Side-chain swaps in a minibinder against GreA

The starting design is a 93-residue helical minibinder that lays its first helix, and the loop after it, across several strands and loops of the transcription elongation factor GreA from Bacillota. Nothing here is measured in the laboratory: all structures and effects on binding are computed.

Target sequence: MVRVTLSEASFNSLIKHLVKVEEEKKELIEKYFLEPSKERNEFEKLIEDYIKHIEQLVRNAKKTQNLDNRLPFVTIGSEVEVLDLSYQEVFKYRIVNPFQINIKEGDVSFLSPMGKSLLLKKVGDEIEVRAPGGVFFYKVKSIQLLQGEIE

Starting design: MSEEEELDELERELRRGFNRQLPAVMVAELEAPVNVGNVADLTLEQLAEAIRAYREFFEELVREEGTPELEEFLREFRRLDREARELARRRGR

Folding the sequences together gives this model.
Amino acid sequence: MVRVTLSEASFNSLIKHLVKVEEEKKELIEKYFLEPSKERNEFEKLIEDYIKHIEQLVRNAKKTQNLDNRLPFVTIGSEVEVLDLSYQEVFKYRIVNPFQINIKEGDVSFLSPMGKSLLLKKVGDEIEVRAPGGVFFYKVKSIQLLQGEIE
Amino acid sequence: MSEEEELDELERELRRGFNRQLPAVMVAELEAPVNVGNVADLTLEQLAEAIRAYREFFEELVREEGTPELEEFLREFRRLDREARELARRRGR
């Protein structure tokens, strides 16, 4: 089984992220999913699965002094390039926490249809994003963790 | 370039421009006035109708309480609407 290699910077950022996400899970429920609901159950499954994937990544990774900031799957805080399969156009998105008040062009909440569809996806994965305005088809081209962006 | 080739290219650019704006609206978590499915599947008439619906929707949003973000969306949909109307006029629509 091939272990994932992470830069020391990426490894440390993911450790910090894991601690923060574990602490903030309750706050996210209180802010967005206070009432018991199907949506709350789906969120709880999503965030628990996400945490488990980050834990496994950190537990199994080899650290390297290589400055490669690529990630094996989409995380909160990662920058993702996707190819629009209908028009062969590349877009770049950064997955963000919905608490962020400094939203930049290209920032995507992990709770939005786009963000949910991208979270935990791997390079080469093709996704269909169904949204109120239409349907979009993308292929994940690259995933990078920019230093200081995972919160 | 012949006039027909120029009009076909303008139509392709119109579709691409609209297709670029729809994900931006979704990412901004704004309401959608219509669900167009895949933009590539729309007829030119449907495309023009959808673009106009978006322009009118954003005109109302900006009128009620515009923000720089909403005004930027409106500017883009106005541009697309002008392009769609000009294309329709040149094709005899």
């Amino acid at each position: 089984m091939v272990r994932v290699t992470l830069s020391e910077a990426s490894f440390n950022s993911l450790i910090k992220h894991l601690v923060k996400v574990e602490e903030e899970k309750k706050e996210l429920i209180e802010k967005y999913f206070l009432e018991p609901s199907k949506e709350r159950n789906e969120f709880e499954k999503l965030i628990e699965d996400y945490i488990k994937h980050i834990e496994q990544l950190v537990r199994n990774a080899k650290k390297t002094q290589n400055l490669d900031n690529r990630l094996p799957f989409v995380t909160i805080g990662s920058e993702v390039e996707v190819l629009d399969l209908s028009y062969q156009e590349v877009f770049k998105y950064r997955i963000v926490n919905p608490f962020q008040i400094n939203i930049k062009e290209g920032d995507v909440s992990f709770l939005s249809p786009m963000g949910k569809s991208l979270l935990l996806k791997k390079v080469g994965d093709e996704i269909e994003v169904r949204a109120p305005g239409g349907v979009f088809f993308y292929k994940v081209k690259s995933i990078q963790l920019l230093q200081g962006e995972i919160e | 370039m012949s006039e027909e080739e120029e009009l076909d290219e303008l139509e392709r650019e119109l579709r691409r421009g609209f297709n670029r704006q729809l994900p931006a609206v979704m990412v901004a978590e704004l309401e959608a006035p219509v669900n167009v499915g895949n933009v590539a599947d729309l007829t030119l008439e449907q495309l023009a109708e959808a673009i106009r619906a978006y322009r009118e929707f954003f005109e109302e949003l900006v009128r009620e309480e515009g923000t720089p973000e909403l005004e930027e969306f409106l500017r883009e949909f106005r541009r697309l609407d002008r392009e769609a109307r000009e294309l329709a006029r040149r094709r005899g629509r």

Along the binder's helix 1, R15, R16 and N19 gather around target Y87. N19 also hydrogen-bonds to target D84, while binder R16 and R20 form salt bridges with target E89. Further along, binder L22, P23, M26 and V27 cover a nonpolar surface that includes target F136, M114 and V108. The binder loop from A32 to A40 passes target P132, makes main-chain hydrogen bonds with target G133 and V135, and reaches target S86 and Y87. Each step alters the current lead, the best design up to that point.

Step 1. With L22N and A32E, the predicted association of this binder with the target seems to deteriorate. Binder L22 in helix 1 rests against target F136, and A32 in the loop against target P132. The variant cannot be placed reliably, possibly because polar groups suit these nonpolar partners poorly, though either swap could be responsible. The starting design remains the current lead.

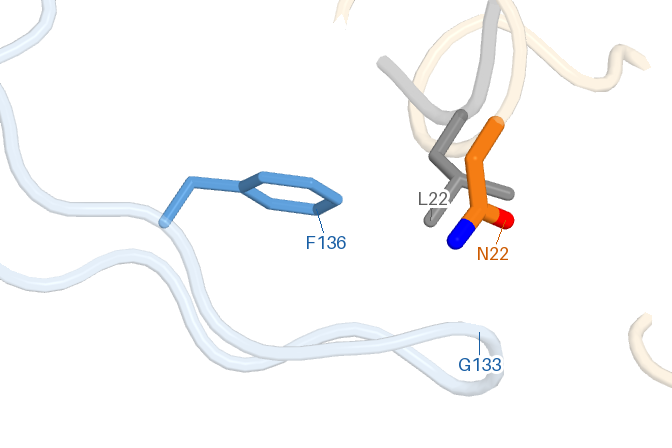
L22N near target G133 and F136, overlaid on the earlier design's pose, with the old side chain gray, the new one orange and target residues blue. Only one of the repeated predictions is pictured each time, with dashes for its possible hydrogen bonds; the text goes by what most predictions agree on, which may be fewer bonds.

Step 2. For A40E, the computed effect is neutral for binding. This loop position keeps its main-chain hydrogen bond to target Y87, and the longer side chain now lies against target S86 and Y87. Binder N38, however, loses its hydrogen bond to target S86, and binder N35 its contact with target G133, so gains and losses may cancel. The swap is not kept.

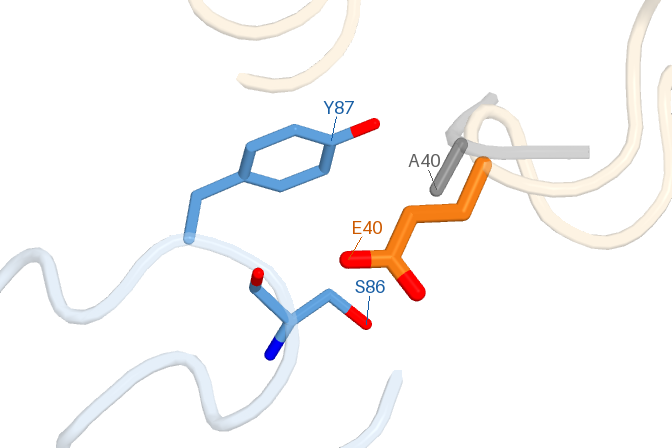
A40E beside target S86 and Y87.

Step 3. Following R12Y and A40E, the complex with the target is predicted to be more stable. Binder R12 in helix 1 has no lasting partner, whereas Y12 leans on target Y87. Binder E40 lies against target S86 and Y87 and hydrogen-bonds to the serine, which binder N38 releases. Since A40E alone is neutral, the tyrosine probably makes the difference, at least alongside E40, by offering target Y87 another aromatic ring. Both swaps enter the current lead.

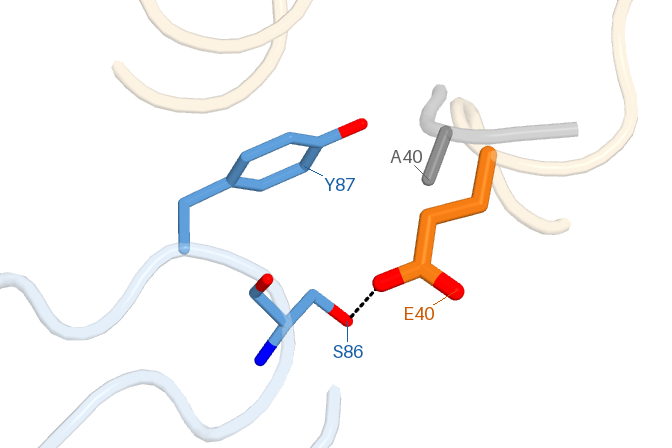
A40E with target S86 and Y87.

Step 4. What Y12R and E40R do in the model is reduce binding. Restoring arginine at binder position 12 removes the ring contact with target Y87. Binder R40 still meets target S86, but hydrogen-bonds to target Y87 through its main chain instead of to the serine. Binder V39 gains a contact with target Y87, while binder R16 loses its salt bridge to target E89. The result fits a useful role for Y12 without isolating it, and both swaps are dropped.

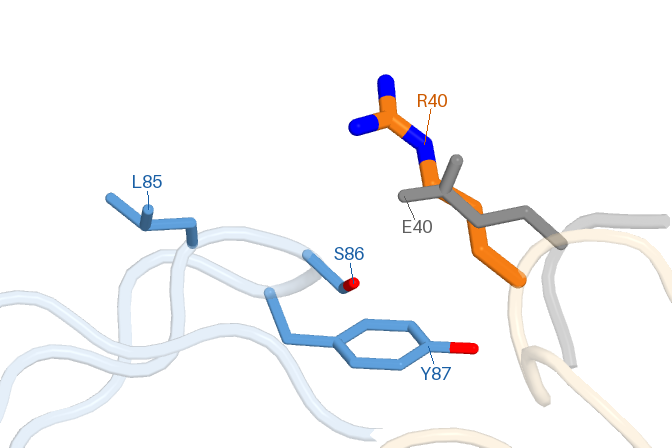
E40R near target L85, S86 and Y87.

Step 5. Introducing R20E and V27I is expected to lower binding to the target sharply. In the current lead's helix 1, R20 pairs with target E89 and lies along target F91, while V27 sits against target Y93 and V108. No dependable arrangement emerges for the variant. Repulsion between binder E20 and target E89 is a plausible cause, although the larger isoleucine may contribute. Neither swap is retained.

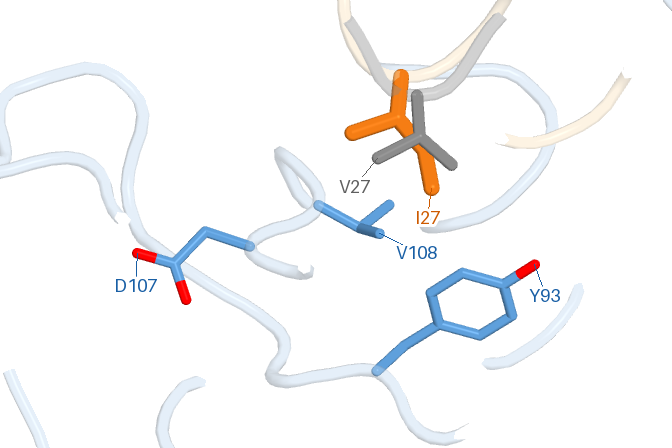
V27I near target Y93, D107 and V108, overlaid on the earlier design's pose.

Step 6. With A28L, the modelled association seems to improve. Neither alanine nor leucine at this position, at the end of helix 1, keeps up a contact with the target. Elsewhere, binder N19 reaches target F136 and binder N35 hydrogen-bonds to the main chain of target A131, while binder M26 withdraws from target V129 and F136, and binder V27 from target Y93. The benefit may be indirect, as these contacts offer no clear explanation. L28 joins the current lead.

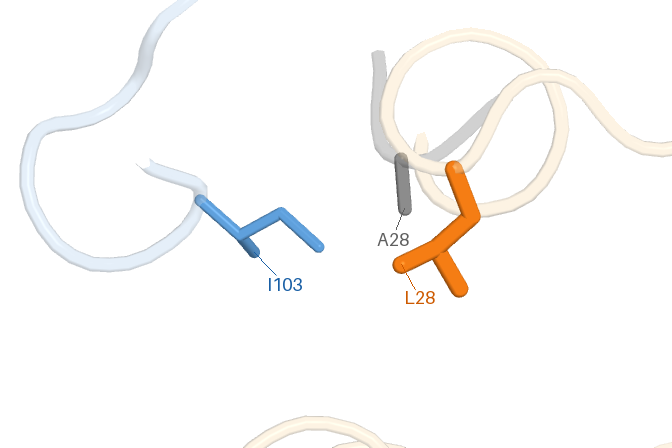
A28L shown with target I103.

Step 7. For R16Q and Y54R, the predicted effect is strongly unfavorable for binding. Binder R16 lies across target Y87 and E89 and forms a salt bridge with the latter, while Y54 in binder helix 2 only grazes target G133. The variant's position on the target is uncertain. Neutral glutamine cannot supply the charge pair, which may matter, but the loss of the tyrosine could also disturb the binder. The current lead stands.

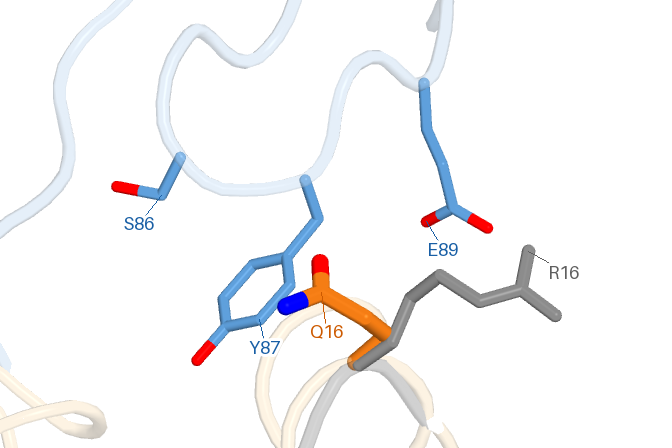
R16Q near target S86, Y87 and E89, overlaid on the earlier design's pose.

Step 8. Following V34E, the computed complex is far less stable. V34 in the binder loop makes only glancing contact with target P132 and G133, and the variant yields no trustworthy binding geometry. So light a contact does not account for so large a loss, and the cause stays unresolved. The swap is discarded.

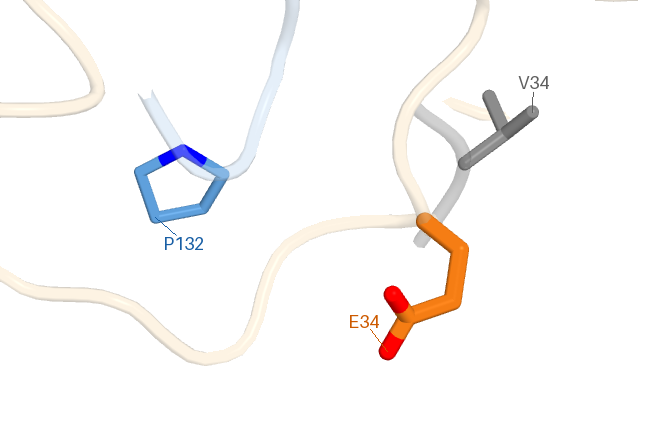
V34E near target P132, overlaid on the earlier design's pose.

Step 9. What M26K and V27W do is greatly reduce predicted binding. In helix 1 of the current lead, M26 nestles against target P113 and M114, and V27 brushes target I103, D107 and V108. The model cannot settle on a placement for the variant. A charge on a nonpolar patch, a bulky indole in place of a small side chain, or both together could be at fault. Neither swap goes forward.

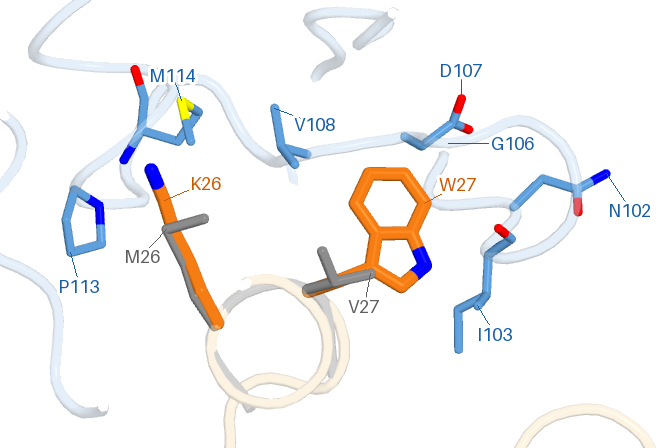
M26K and V27W near target I103, D107, V108, P113 and M114, overlaid on the earlier design's pose.

Step 10. Introducing G37N and E69Q is predicted to lower binding substantially. G37 in the binder loop shares a main-chain hydrogen bond with target V135, whereas E69 in binder helix 3 has no regular partner on the target. The variant has no well-defined bound position. Glycine permits close approaches and backbone angles that most residues resist, so G37N is the likelier cause, though it is not tested alone. The current lead is unchanged.

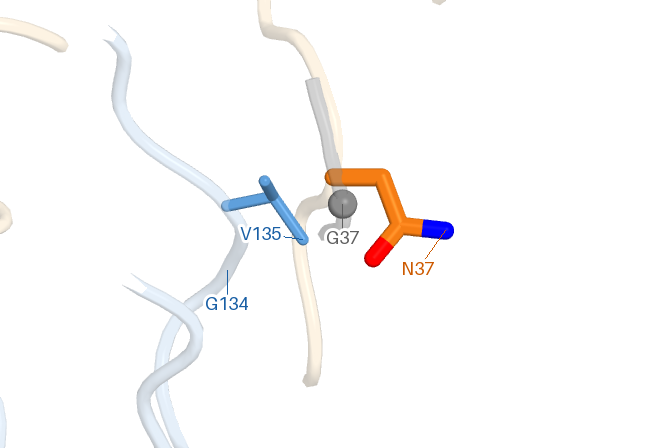
G37N beside target G134 and V135.

Step 11. With N19Q and L28P, the predicted association seems to hold. Binder Q19 preserves the hydrogen bond to target D84 and the contact with Y87, exchanging target F136 for F91, and binder P28 just reaches target P132. The binder shifts as well: its Y12 moves from target Y87 to E89, and its R15 also leaves that tyrosine. The longer amide appears able to do the asparagine's job in this altered arrangement, but the pair is not adopted.

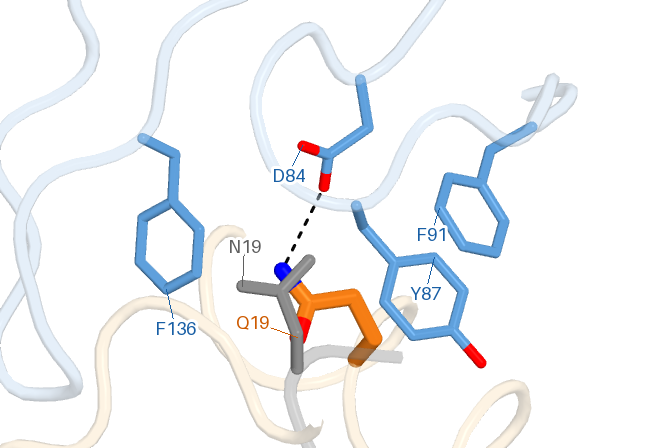
N19Q among target D84, Y87, F91 and F136.

Step 12. For N19I, the computed effect is highly unfavorable for binding. Binder N19 contacts target Y87 and F136 while hydrogen-bonding to target D84, and the variant cannot be positioned with any certainty. Isoleucine has no side-chain donor and probably leaves the target's carboxylate facing a hydrocarbon; its branched shape may also fit poorly. N19 stays.

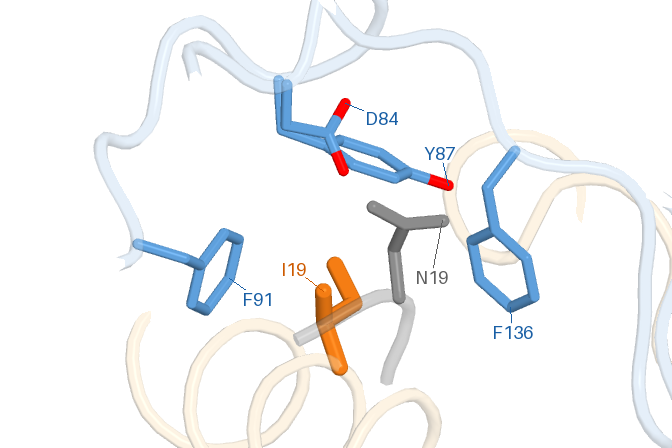
N19I among target D84, Y87, F91 and F136.

Step 13. Following P23Q and N35D, the modelled complex is more stable. Binder P23 touches only target F136, but Q23 extends among target F91, F136 and Y138 and hydrogen-bonds to target Y93 and Y138. Nearby, binder M26 gives up target P113 and regains V129 and F136, and binder V27 returns to target Y93. In the binder loop, D35 stays against target P132 but lacks the asparagine's hydrogen bonds to the target main chain at A131 and P132. The contacts point to glutamine, whose amide suits tyrosine hydroxyls, although no variant separates the swaps. Both pass into the current lead.

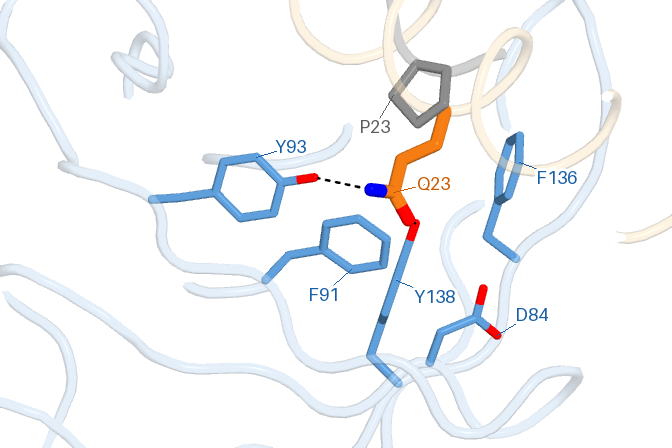
P23Q with target D84, F91, Y93, F136 and Y138.

Step 14. What N19H and V34E do is leave predicted binding about as it was. Binder H19 keeps the hydrogen bond to target D84 and the contacts with target Y87 and F136, consistent with a need for a polar partner here. Binder E34 skims target P132 and G133 as valine does. Binder R15 and D35 lose touch with target Y87 and P132 respectively, and binder E40 no longer hydrogen-bonds to target S86. The contrast with step 8 suggests that the cost of V34E depends on the surrounding sequence. Neither swap is kept.

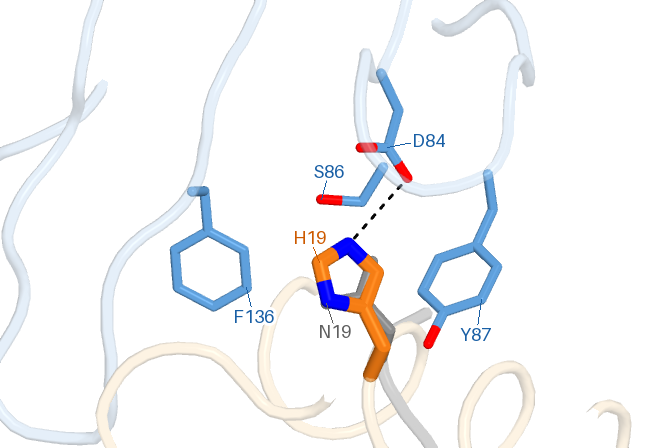
N19H near target D84, S86, Y87 and F136.

Step 15. Introducing N19H and A48E is expected to leave binding to the target intact. Histidine again reproduces the asparagine's contacts, and position 48 in binder helix 2 does not engage the target consistently with either side chain. Binder R15 parts from target Y87, and binder E40 loses its hydrogen bond to target S86, apparently at little net cost. The current lead is retained.

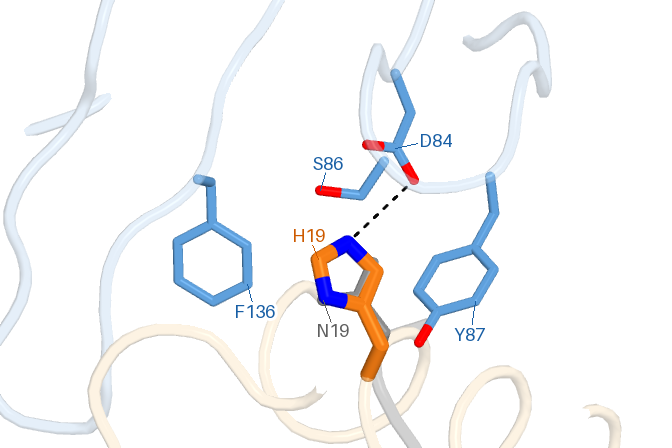
N19H shown with target D84, S86, Y87 and F136.

Step 16. With V34F and G37T, the computed association seems to weaken. Despite its size, binder F34 only brushes target G133. Binder T37 retains a faint contact with target V135 but not glycine's main-chain hydrogen bond. Binder D35 trades its contact with target P132 for a hydrogen bond to the main chain of target G133, and binder E40 leaves target S86. As in step 10, a side chain at position 37 may hinder the loop's fit, though the accompanying swap could share the blame. Both are set aside.

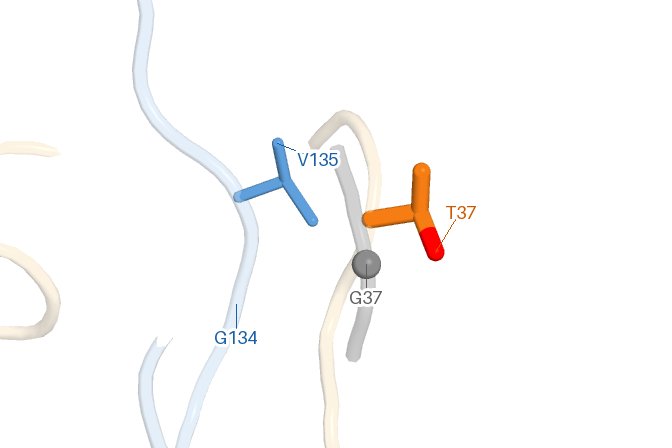
G37T beside target G134 and V135.

Step 17. For E29Y and V36I, the predicted effect is markedly unfavorable for binding. In the binder loop, E29 rests on target S112, whereas Y29 finds no lasting partner. The main-chain hydrogen bond between binder V36 and target G133 dwindles to a marginal contact with I36. Binder D35 also leaves target P132 and binder E40 loses its hydrogen bond to target S86, although binder Q23 gains one to target D84. The loop seems to loosen, through either swap or both, and the variant is rejected.

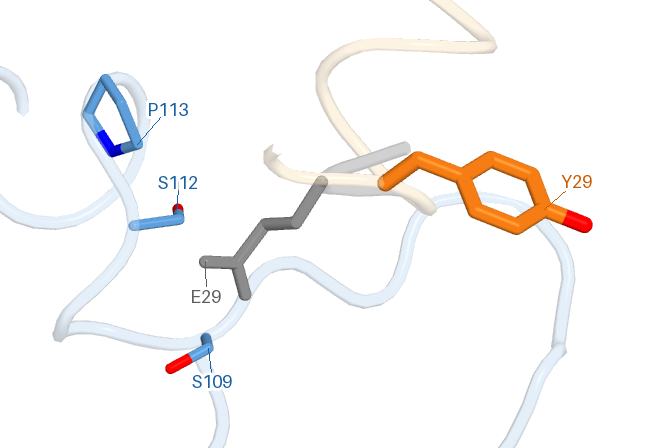
E29Y near target S109, S112 and P113.

Step 18. Following R16M and D35E, the complex is predicted to be much less stable. Binder M16 still lies across target Y87 and E89 but cannot form the salt bridge. Binder E35 only skirts target P132 and G133, where D35 sits against the proline. Together with step 7, this suggests that the charge at position 16 matters beyond its bulk, though R16 is never changed alone. Neither swap is carried forward.

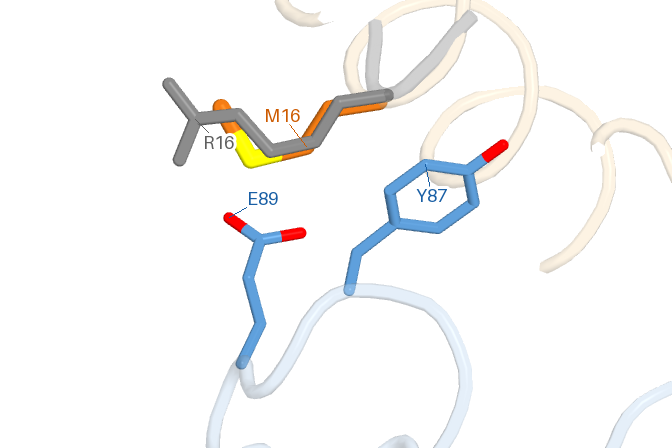
R16M beside target Y87 and E89.

The best design overall is the one from step 13. It carries R12Y, P23Q, A28L, N35D and A40E, is predicted to bind far better than the starting design, and has a confidently modelled interface.

Final design: MSEEEELDELEYELRRGFNRQLQAVMVLELEAPVDVGNVEDLTLEQLAEAIRAYREFFEELVREEGTPELEEFLREFRRLDREARELARRRGR

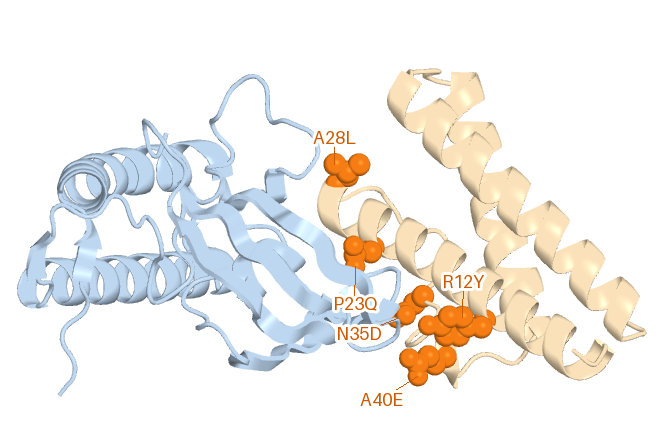
The whole final complex, with the target pale blue, the binder pale orange and the side chains that differ from the start as orange spheres.

Against this face of GreA, the predictions favor a helix that complements both acidic and aromatic residues. That means tyrosine at binder position 12 against target Y87, arginines at binder positions 16 and 20 facing target E89, and a hydrogen-bonding side chain at binder position 19 for target D84, where asparagine, glutamine and histidine all appear to serve. Binder L22, M26 and V27 supply nonpolar cover around target F136, M114 and Y93. Binder Q23, favored in combination with D35, reaches target Y93 and Y138, and binder L28 helps without an evident direct contact.

In the binder loop, the predictions favor keeping V36 and G37 paired with the target main chain at G133 and V135. The clearest swap to avoid is isoleucine at binder position 19, while glutamate at 34 is a risk that depends on context. On the evidence of paired swaps, the predictions also disfavor removing the positive charge at binder position 16 or 20, placing polar or charged groups at 22, 26 or 32, and adding bulk at 27, 36 or 37.